User: How can a nanobody grip a surface where greasy methionines and aromatic rings lie among positively charged lysines and arginines? The target is a bacterial TfoX/Sxy family protein.

Target: MARDWLLEEMVREALGDTTGITEKAMFGGLCWLLDGHLLCAASQKGMMVRLGKGEDGWALAHPEIVTVTMGERTMPGWVRVPPGPSRDDDMLRRNLIDKAVTFVARLSSKPGLR

Starting nanobody: QWQLVESGGGLVQAGGSLRLSCTASGFKLSNFENGWYRQTAGNEREWVAMIDTDDNTFYADSVKGRFTISRDNAKNTVYLQMNSLKPEDTAVYYCAALDGKPFEDSWGQGTPVTVSS

Co-folded model of the target and the binder:
Amino acid sequence: MARDWLLEEMVREALGDTTGITEKAMFGGLCWLLDGHLLCAASQKGMMVRLGKGEDGWALAHPEIVTVTMGERTMPGWVRVPPGPSRDDDMLRRNLIDKAVTFVARLSSKPGLR
Amino acid sequence: QWQLVESGGGLVQAGGSLRLSCTASGFKLSNFENGWYRQTAGNEREWVAMIDTDDNTFYADSVKGRFTISRDNAKNTVYLQMNSLKPEDTAVYYCAALDGKPFEDSWGQGTPVTVSS
């Protein structure tokens, strides 16, 4: 079990009253989805946050934030934030989550663009 | 009517391989996050692998390097290639298409996998 219960609560607080959020146990921790799309995850390894392909450069400019990898494969648009900054930098955590919600909401909220 | 049908399970010796398939009808899999889960008797379903709508793939630590998820949109099918199987991989395997509501996720009937030592 790699859950980080304190970090999970911080993520819930950052999500606030956003509608359409569900939680599922994934990625060795807890994952949040917005209208069925993966949004972010929290575990003892920190946060994974979906910013969107081509929209993650601002976050990657932070020295501790890296692109998520699975084995040797990179996951463009997904960033990992180590546990320290994830728990301790409230402004960074909130900004990352707000940007993720903005990106993922575009996936859900464009009915005329199918 | 929305359906998911898993297949490809069976009995295999440790170190062996199996390829699971999951075919959807009534909806397009590519519109959803798709995943594989597994369940042993008396336990909750455990996440195994996921493919997102951008085709990024994710794996549980227990299966990394051994399992590969993929999707064939023309066949409306998601696959799980399972290599280097261990007895611990014995479970009923389910595919899912996630729609964001806890009780409205689409699940198949499951395909049993038994890995003998």
């Amino acid at each position: 079990m790699a859950r980080d219960w304190l970090l999970e609560e911080m993520v819930r607080e950052a999500l606030g009253d956003t509608t359409g959020i569900t939680e599922k146990a994934m990625f060795g921790g807890l994952c949040w989805l917005l209208d069925g799309h993966l949004l972010c995850a929290a575990s003892q390894k920190g946060m994974m946050v979906r910013l969107g392909k081509g929209e993650d450069g601002w976050a990657l400019a932070h020295p501790e934030i890296v692109t998520v990898t699975m084995g040797e494969r990179t996951m463009p648009g997904w960033v990992r934030v180590p546990p320290g900054p994830s728990r301790d930098d409230d402004m960074l955590r909130r900004n990352l989550i707000d940007k993720a919600v903005t990106f993922v909401a575009r996936l859900s909220s464009k009915p005329g663009l199918r | 009517q929305w359906q998911l049908v898993e297949s490809g399970g069976g009995l295999v010796q440790a170190g062996g391989s199996l390829r699971l398939s999951c075919t959807a009808s009534g909806f397009k899999l590519s519109n959803f996050e798709n995943g594989w889960y597994r369940q042993t008797a008396g336990n909750e379903r455990e996440w195994v692998a996921m493919i997102d709508t951008d085709d990024n793939t994710f794996y549980a630590d227990s299966v990394k390097g051994r399992f590969t998820i993929s999707r064939d949109n023309a066949k409306n099918t998601v696959y799980l290639q399972m290599n280097s199987l261990k007895p611990e991989d014995t479970a009923v395997y389910y595919c899912a298409a996630l729609d964001g509501k806890p009780f409205e996720d689409s699940w198949g009937q499951g395909t049993p996998v038994t890995v003998s030592s």

Advisor: It has to cover nonpolar groups while giving partners to any charges it takes out of water. All structures and binding effects here come from computational prediction, not laboratory measurement. Numbering is sequential along each chain, without an antibody scheme. Each design is compared with the best so far, the working design.

User: Is E33N predicted to make a stronger binder than the start, or a weaker one?

Advisor: A weaker one. In CDR1, E33 forms a salt bridge with target R50, hydrogen-bonds to H37 and rests against H37 and L38. The variant cannot be placed reliably, but shorter, neutral asparagine would give up the charge pairing.

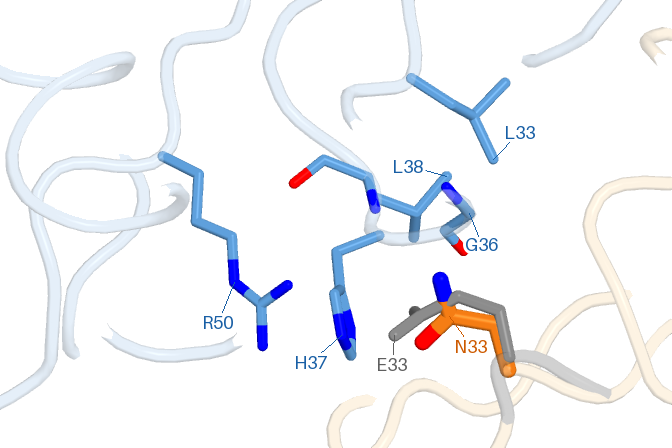
E33N is overlaid on the earlier pose, with the old side chain gray, the new one orange and target residues including H37, L38 and R50 blue. In every panel, a dashed line is a polar contact in that particular model; a bond that most other predictions lack is treated as absent in the text.

User: What consequence does G100L have?

Advisor: Predicted binding weakens. The backbone of G100 in CDR3 hydrogen-bonds to target T22. No dependable pose emerges with leucine, which may crowd the site or restrict the loop's shape.

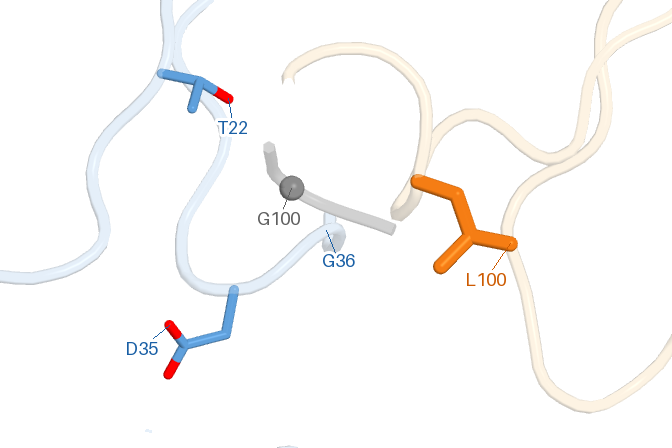
G100L is overlaid near target T22, D35 and G36.

User: Does T53V+F58G outperform the working design?

Advisor: No, it is predicted to underperform. In CDR2, T53 hydrogen-bonds to target R50, while F58 nestles among target F27, M48, M70 and W78. Losing either the hydroxyl or the ring could hurt, and the variant's placement is uncertain.

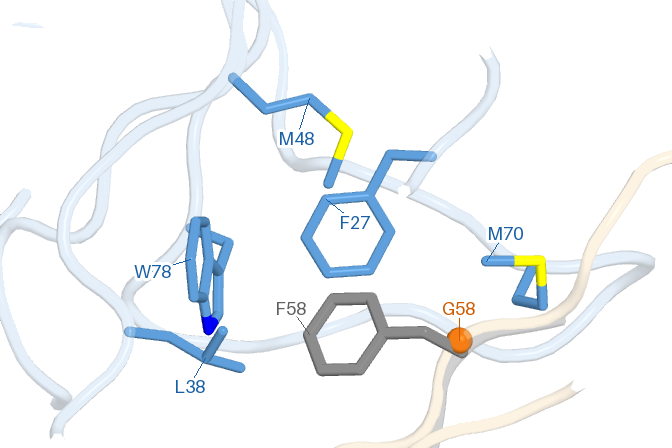
F58G is overlaid among target F27, M48, M70 and W78.

User: How does Y59L+K101Y alter the interaction?

Advisor: The modelled interaction is diminished. Y59 in CDR2 leans on target M70, and K101 in CDR3 only grazes target T22. With two mutations and no trustworthy pose, the cause stays open.

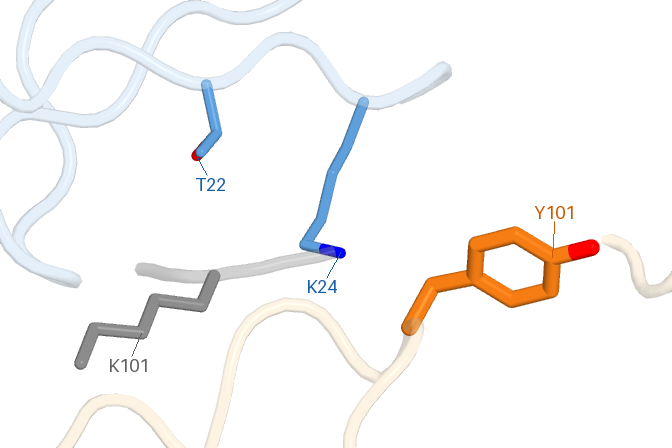
K101Y is overlaid beside target T22 and K24.

User: Which describes F58Y better, stronger or weaker?

Advisor: Weaker, by prediction. Tyrosine adds just a hydroxyl to the ring lying among target F27, M48, M70 and W78. The new geometry is unresolved, but this largely nonpolar pocket may offer that group neither room nor a partner.

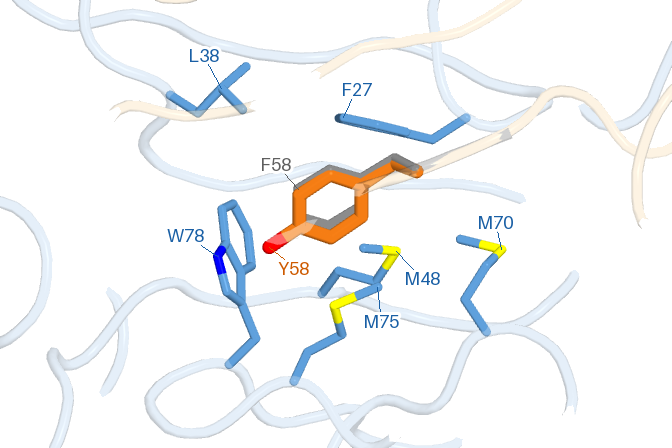
F58Y is overlaid among target F27, M48, M70, M75 and W78.

User: What does Y59E do to binding?

Advisor: Predicted binding becomes far stronger, and this becomes the working design. Position 59 trades contact with target M70 for a salt bridge to R73. Binder N56 also gains a hydrogen bond to the backbone of target P76, and the binder's T57 backbone gains one to R73. The new charge pair plausibly settles CDR2 against this target loop.

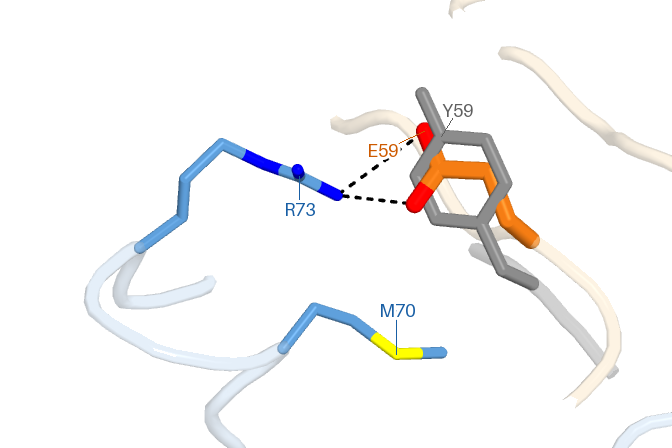
Y59E is shown with target M70 and R73.

User: Is it fair to say F32Y+E59Y beats the working design?

Advisor: No, its predicted binding is far weaker. In CDR1, F32 scarcely reaches target K110, whereas Y32 lies against it and hydrogen-bonds to its backbone. However, restoring Y59 removes the salt bridge to target R73, and binder T57 loses its backbone bond there. That reversal is the likely cause.

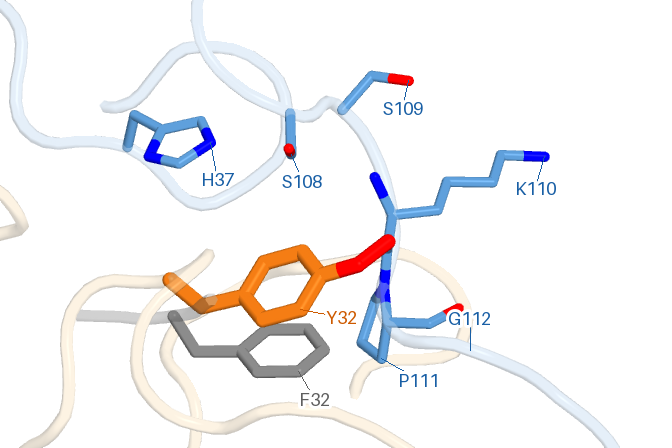
F32Y is shown with target H37 and the stretch from S108 to G112.

User: State how F32L+D52E changes the interaction.

Advisor: It is greatly diminished in the prediction, with no reliable pose. Binder F32 only brushes target K110, but D52 in CDR2 pairs with target R50 and hydrogen-bonds to W78. Glutamate keeps the charge yet may be too long, though F32L could also contribute.

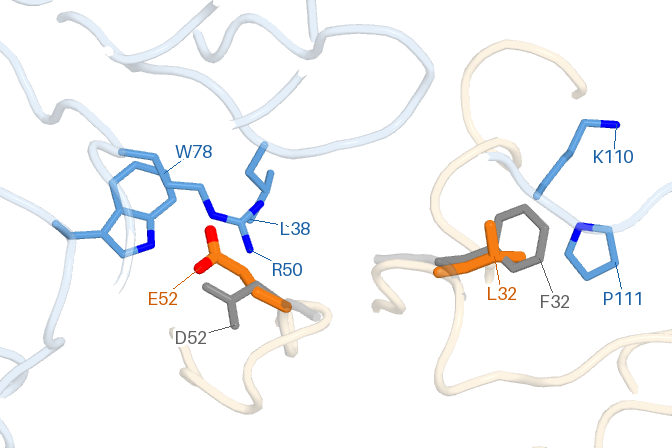
F32L+D52E is overlaid near target R50, W78 and K110.

User: Is N56D+D99I a stronger binder or a weaker one?

Advisor: A much weaker one, as computed. Binder N56 touches target M75 and hydrogen-bonds to the P76 backbone, while D99 in CDR3 skims target D35 and G36. Aspartate cannot donate a hydrogen bond as asparagine does, which may matter, but the pose is uncertain and neither mutation is tested alone.

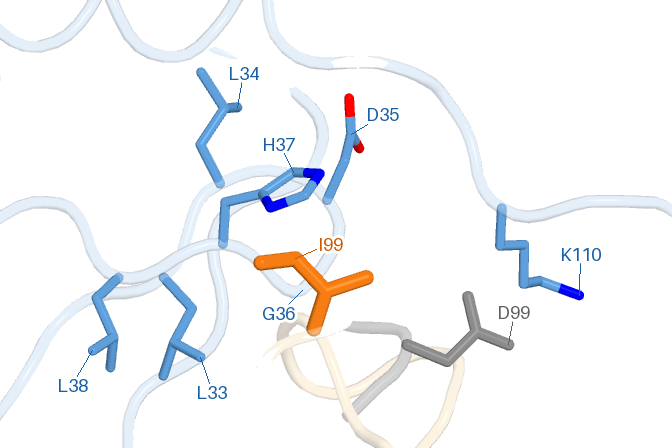
D99I is overlaid near target D35, G36 and H37.

User: What follows for binding from E33W+T57Y?

Advisor: It is predicted to become far weaker. Y57 keeps the hydrogen bonds to target R73 and adds packing. W33 lies against target M26, L33 and L38, but gives up the H37 hydrogen bond and R50 salt bridge. Binder D52 also stops packing against R50, while binder Y37 and M50 gain contacts with target A25 and F27, respectively. The added contacts seemingly cannot replace the polar network.

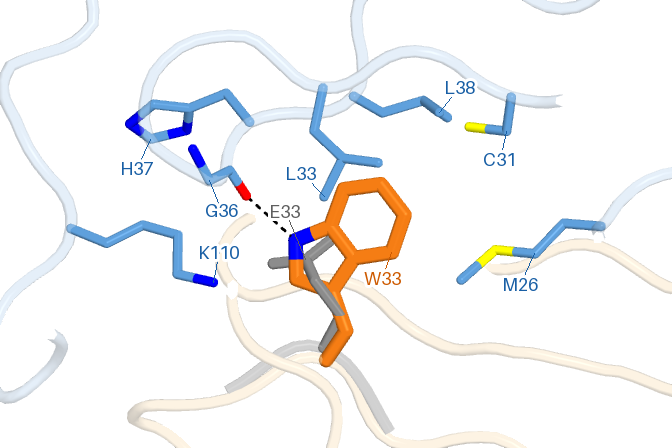
E33W is shown on the new pose with target M26, L33, H37 and L38.

User: Does G100Y outperform the working design?

Advisor: No, it is predicted to fall far behind. Binder G100 now sits at the edge of target T22, D35 and G36, and the variant finds no convincing placement. As with leucine, the position may need glycine's small size or flexibility.

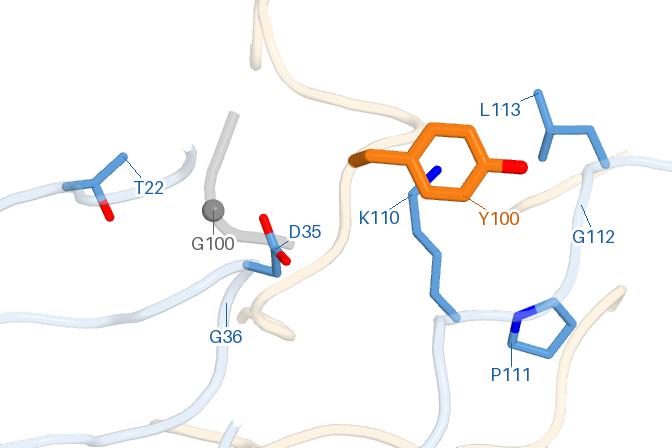
G100Y is overlaid near target T22, D35, G36 and P111.

User: How does T57A+L98F affect the interaction?

Advisor: The predicted interaction is enhanced, and both mutations carry forward. A57 loses a side-chain hydrogen bond to target R73 but keeps the backbone one. In CDR3, L98 rests on target K24, whereas F98 also reaches M26, L33 and G36. Binder E33 gains a hydrogen bond to the backbone of target L38, and binder M50 gains packing on L38. The ring's broader coverage is a plausible cause, though it is not isolated.

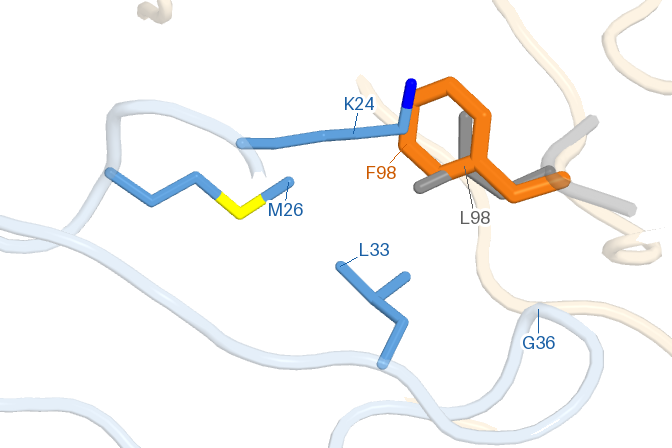
L98F is shown with target K24, M26, L33 and G36.

User: Does D99H give a stronger binder or a weaker one?

Advisor: A stronger one by prediction, so it joins the working design. Both side chains only graze target D35 and G36, with histidine also brushing R114, and binder E33 loses its bond to the target's L38 backbone. These contacts do not explain the gain, although removing a negative charge near D35 might ease repulsion.

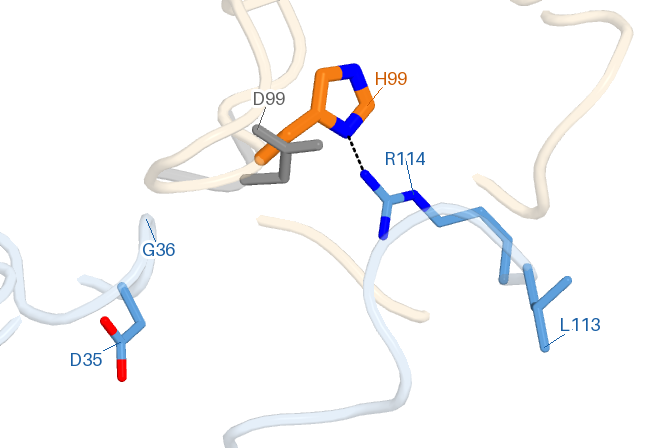
D99H is shown with target D35, G36, L113 and R114.

User: What consequence does F27L+N56L have?

Advisor: Essentially none for predicted binding, so neither is kept. The binder's F27 in CDR1 loses a faint contact with target R114. L56 still touches target M75 and replaces the P76 hydrogen bond with packing, perhaps an even trade.

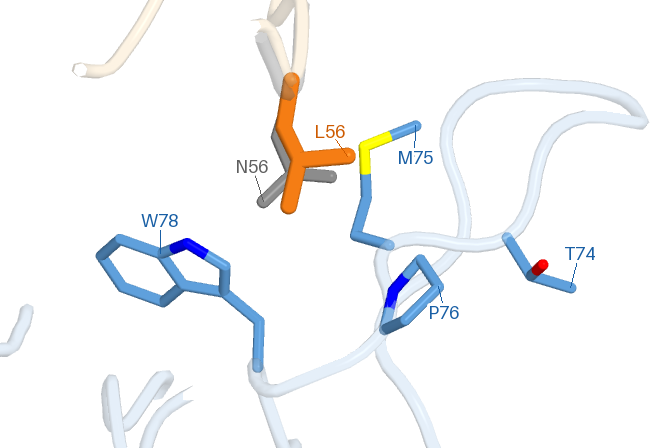
N56L is shown with target T74, M75, P76 and W78.

User: Does G26S bind better than the working design?

Advisor: No, predicted performance is on par, and glycine stays. Neither residue makes a lasting target contact from this CDR1 position.

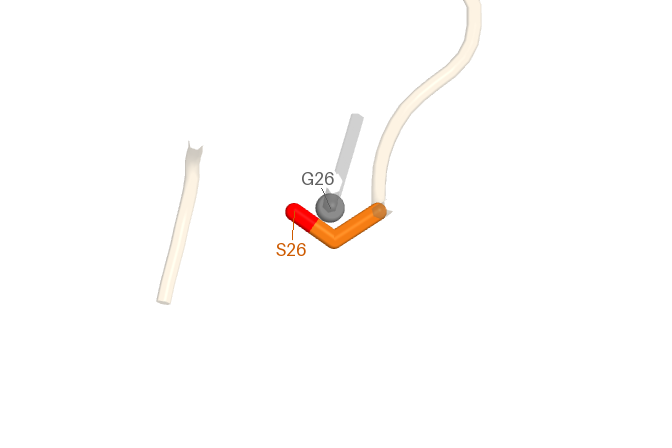
G26S is shown with no target residue close enough to draw.

User: How does F32Y alone alter the interaction?

Advisor: It leaves the modelled strength about the same and is not adopted. Binder F32 now lies against target R114, while Y32 has no steady partner. That contact seems dispensable, and the result supports blaming E59Y for the earlier paired loss.

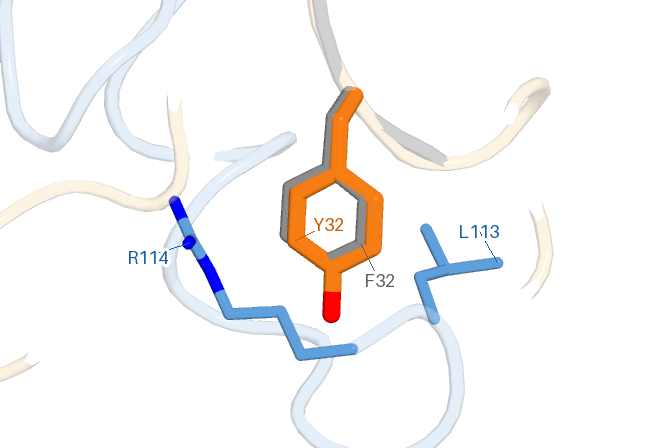
F32Y is shown with target L113 and R114.

User: Is M50L stronger or weaker?

Advisor: Neither; it is expected to bind equivalently, and methionine stays. Both side chains reach from CDR2 to target M26 and L38, suggesting that either nonpolar shape serves. Added contacts from binder W2 to target L113 and binder F98 to target M26 bring no clear benefit.

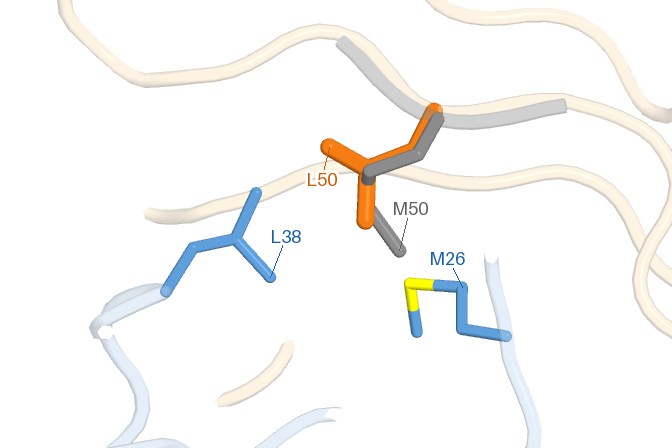
M50L is shown with target M26 and L38.

User: What effect does F32E have on binding?

Advisor: Predicted binding is about unchanged, so the working design stands. The ring's contact with target R114 disappears, and glutamate forms no persistent salt bridge in its place. A nearby opposite charge does not guarantee a pairing.

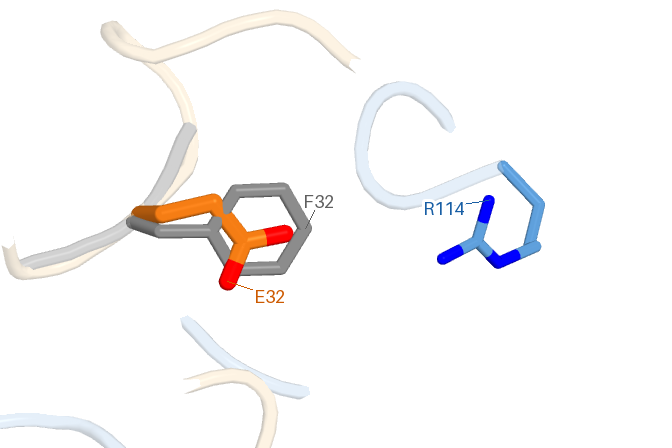
F32E is shown with target R114.

User: Which design is best overall, and what does this target want from a binder?

Advisor: The best carries T57A+Y59E+L98F+D99H. It has a confidently modelled interface and is predicted to bind far better than the start.

Final nanobody: QWQLVESGGGLVQAGGSLRLSCTASGFKLSNFENGWYRQTAGNEREWVAMIDTDDNAFEADSVKGRFTISRDNAKNTVYLQMNSLKPEDTAVYYCAAFHGKPFEDSWGQGTPVTVSS

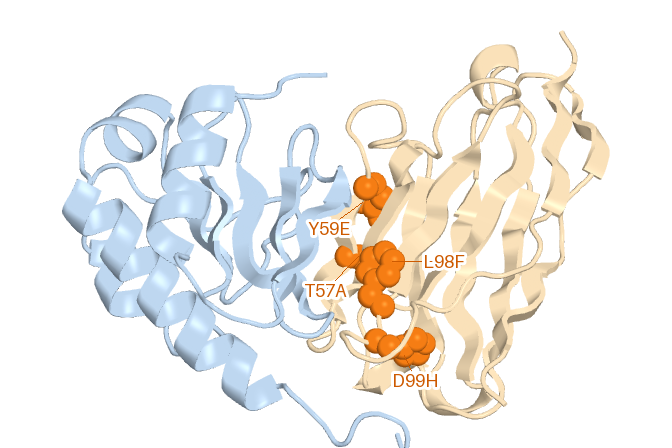
The whole final complex is shown with the target pale blue, the binder pale orange and the side chains that differ from the start as orange spheres.

The predictions favor acidic side chains facing the target's basic ones. Binder E33, D52 and D54 surround target R50, supported by a hydrogen bond from binder T53. Binder E59 pairs with target R73 and gives the clearest gain from a single mutation. Binder D61 and D105 pair with target K45 and K24, though neither is varied here.

They also favor nonpolar packing between those charges: binder F58 in the pocket of target F27, M48, M70, M75 and W78, binder W47 and M50 over target M26, and binder F98, introduced together with A57, against target K24, L33 and G36. On the binder, histidine is preferred to aspartate at 99, leucine is tolerated at 27, 50 and 56, and the single mutations at 26 and 32 matter little.

The predictions argue against bulky residues at binder position 100, a hydroxyl on the F58 ring, and giving up the glutamate at 33 or 59. Removing the F58 ring or lengthening D52 also looks risky, although that evidence comes only from paired mutations.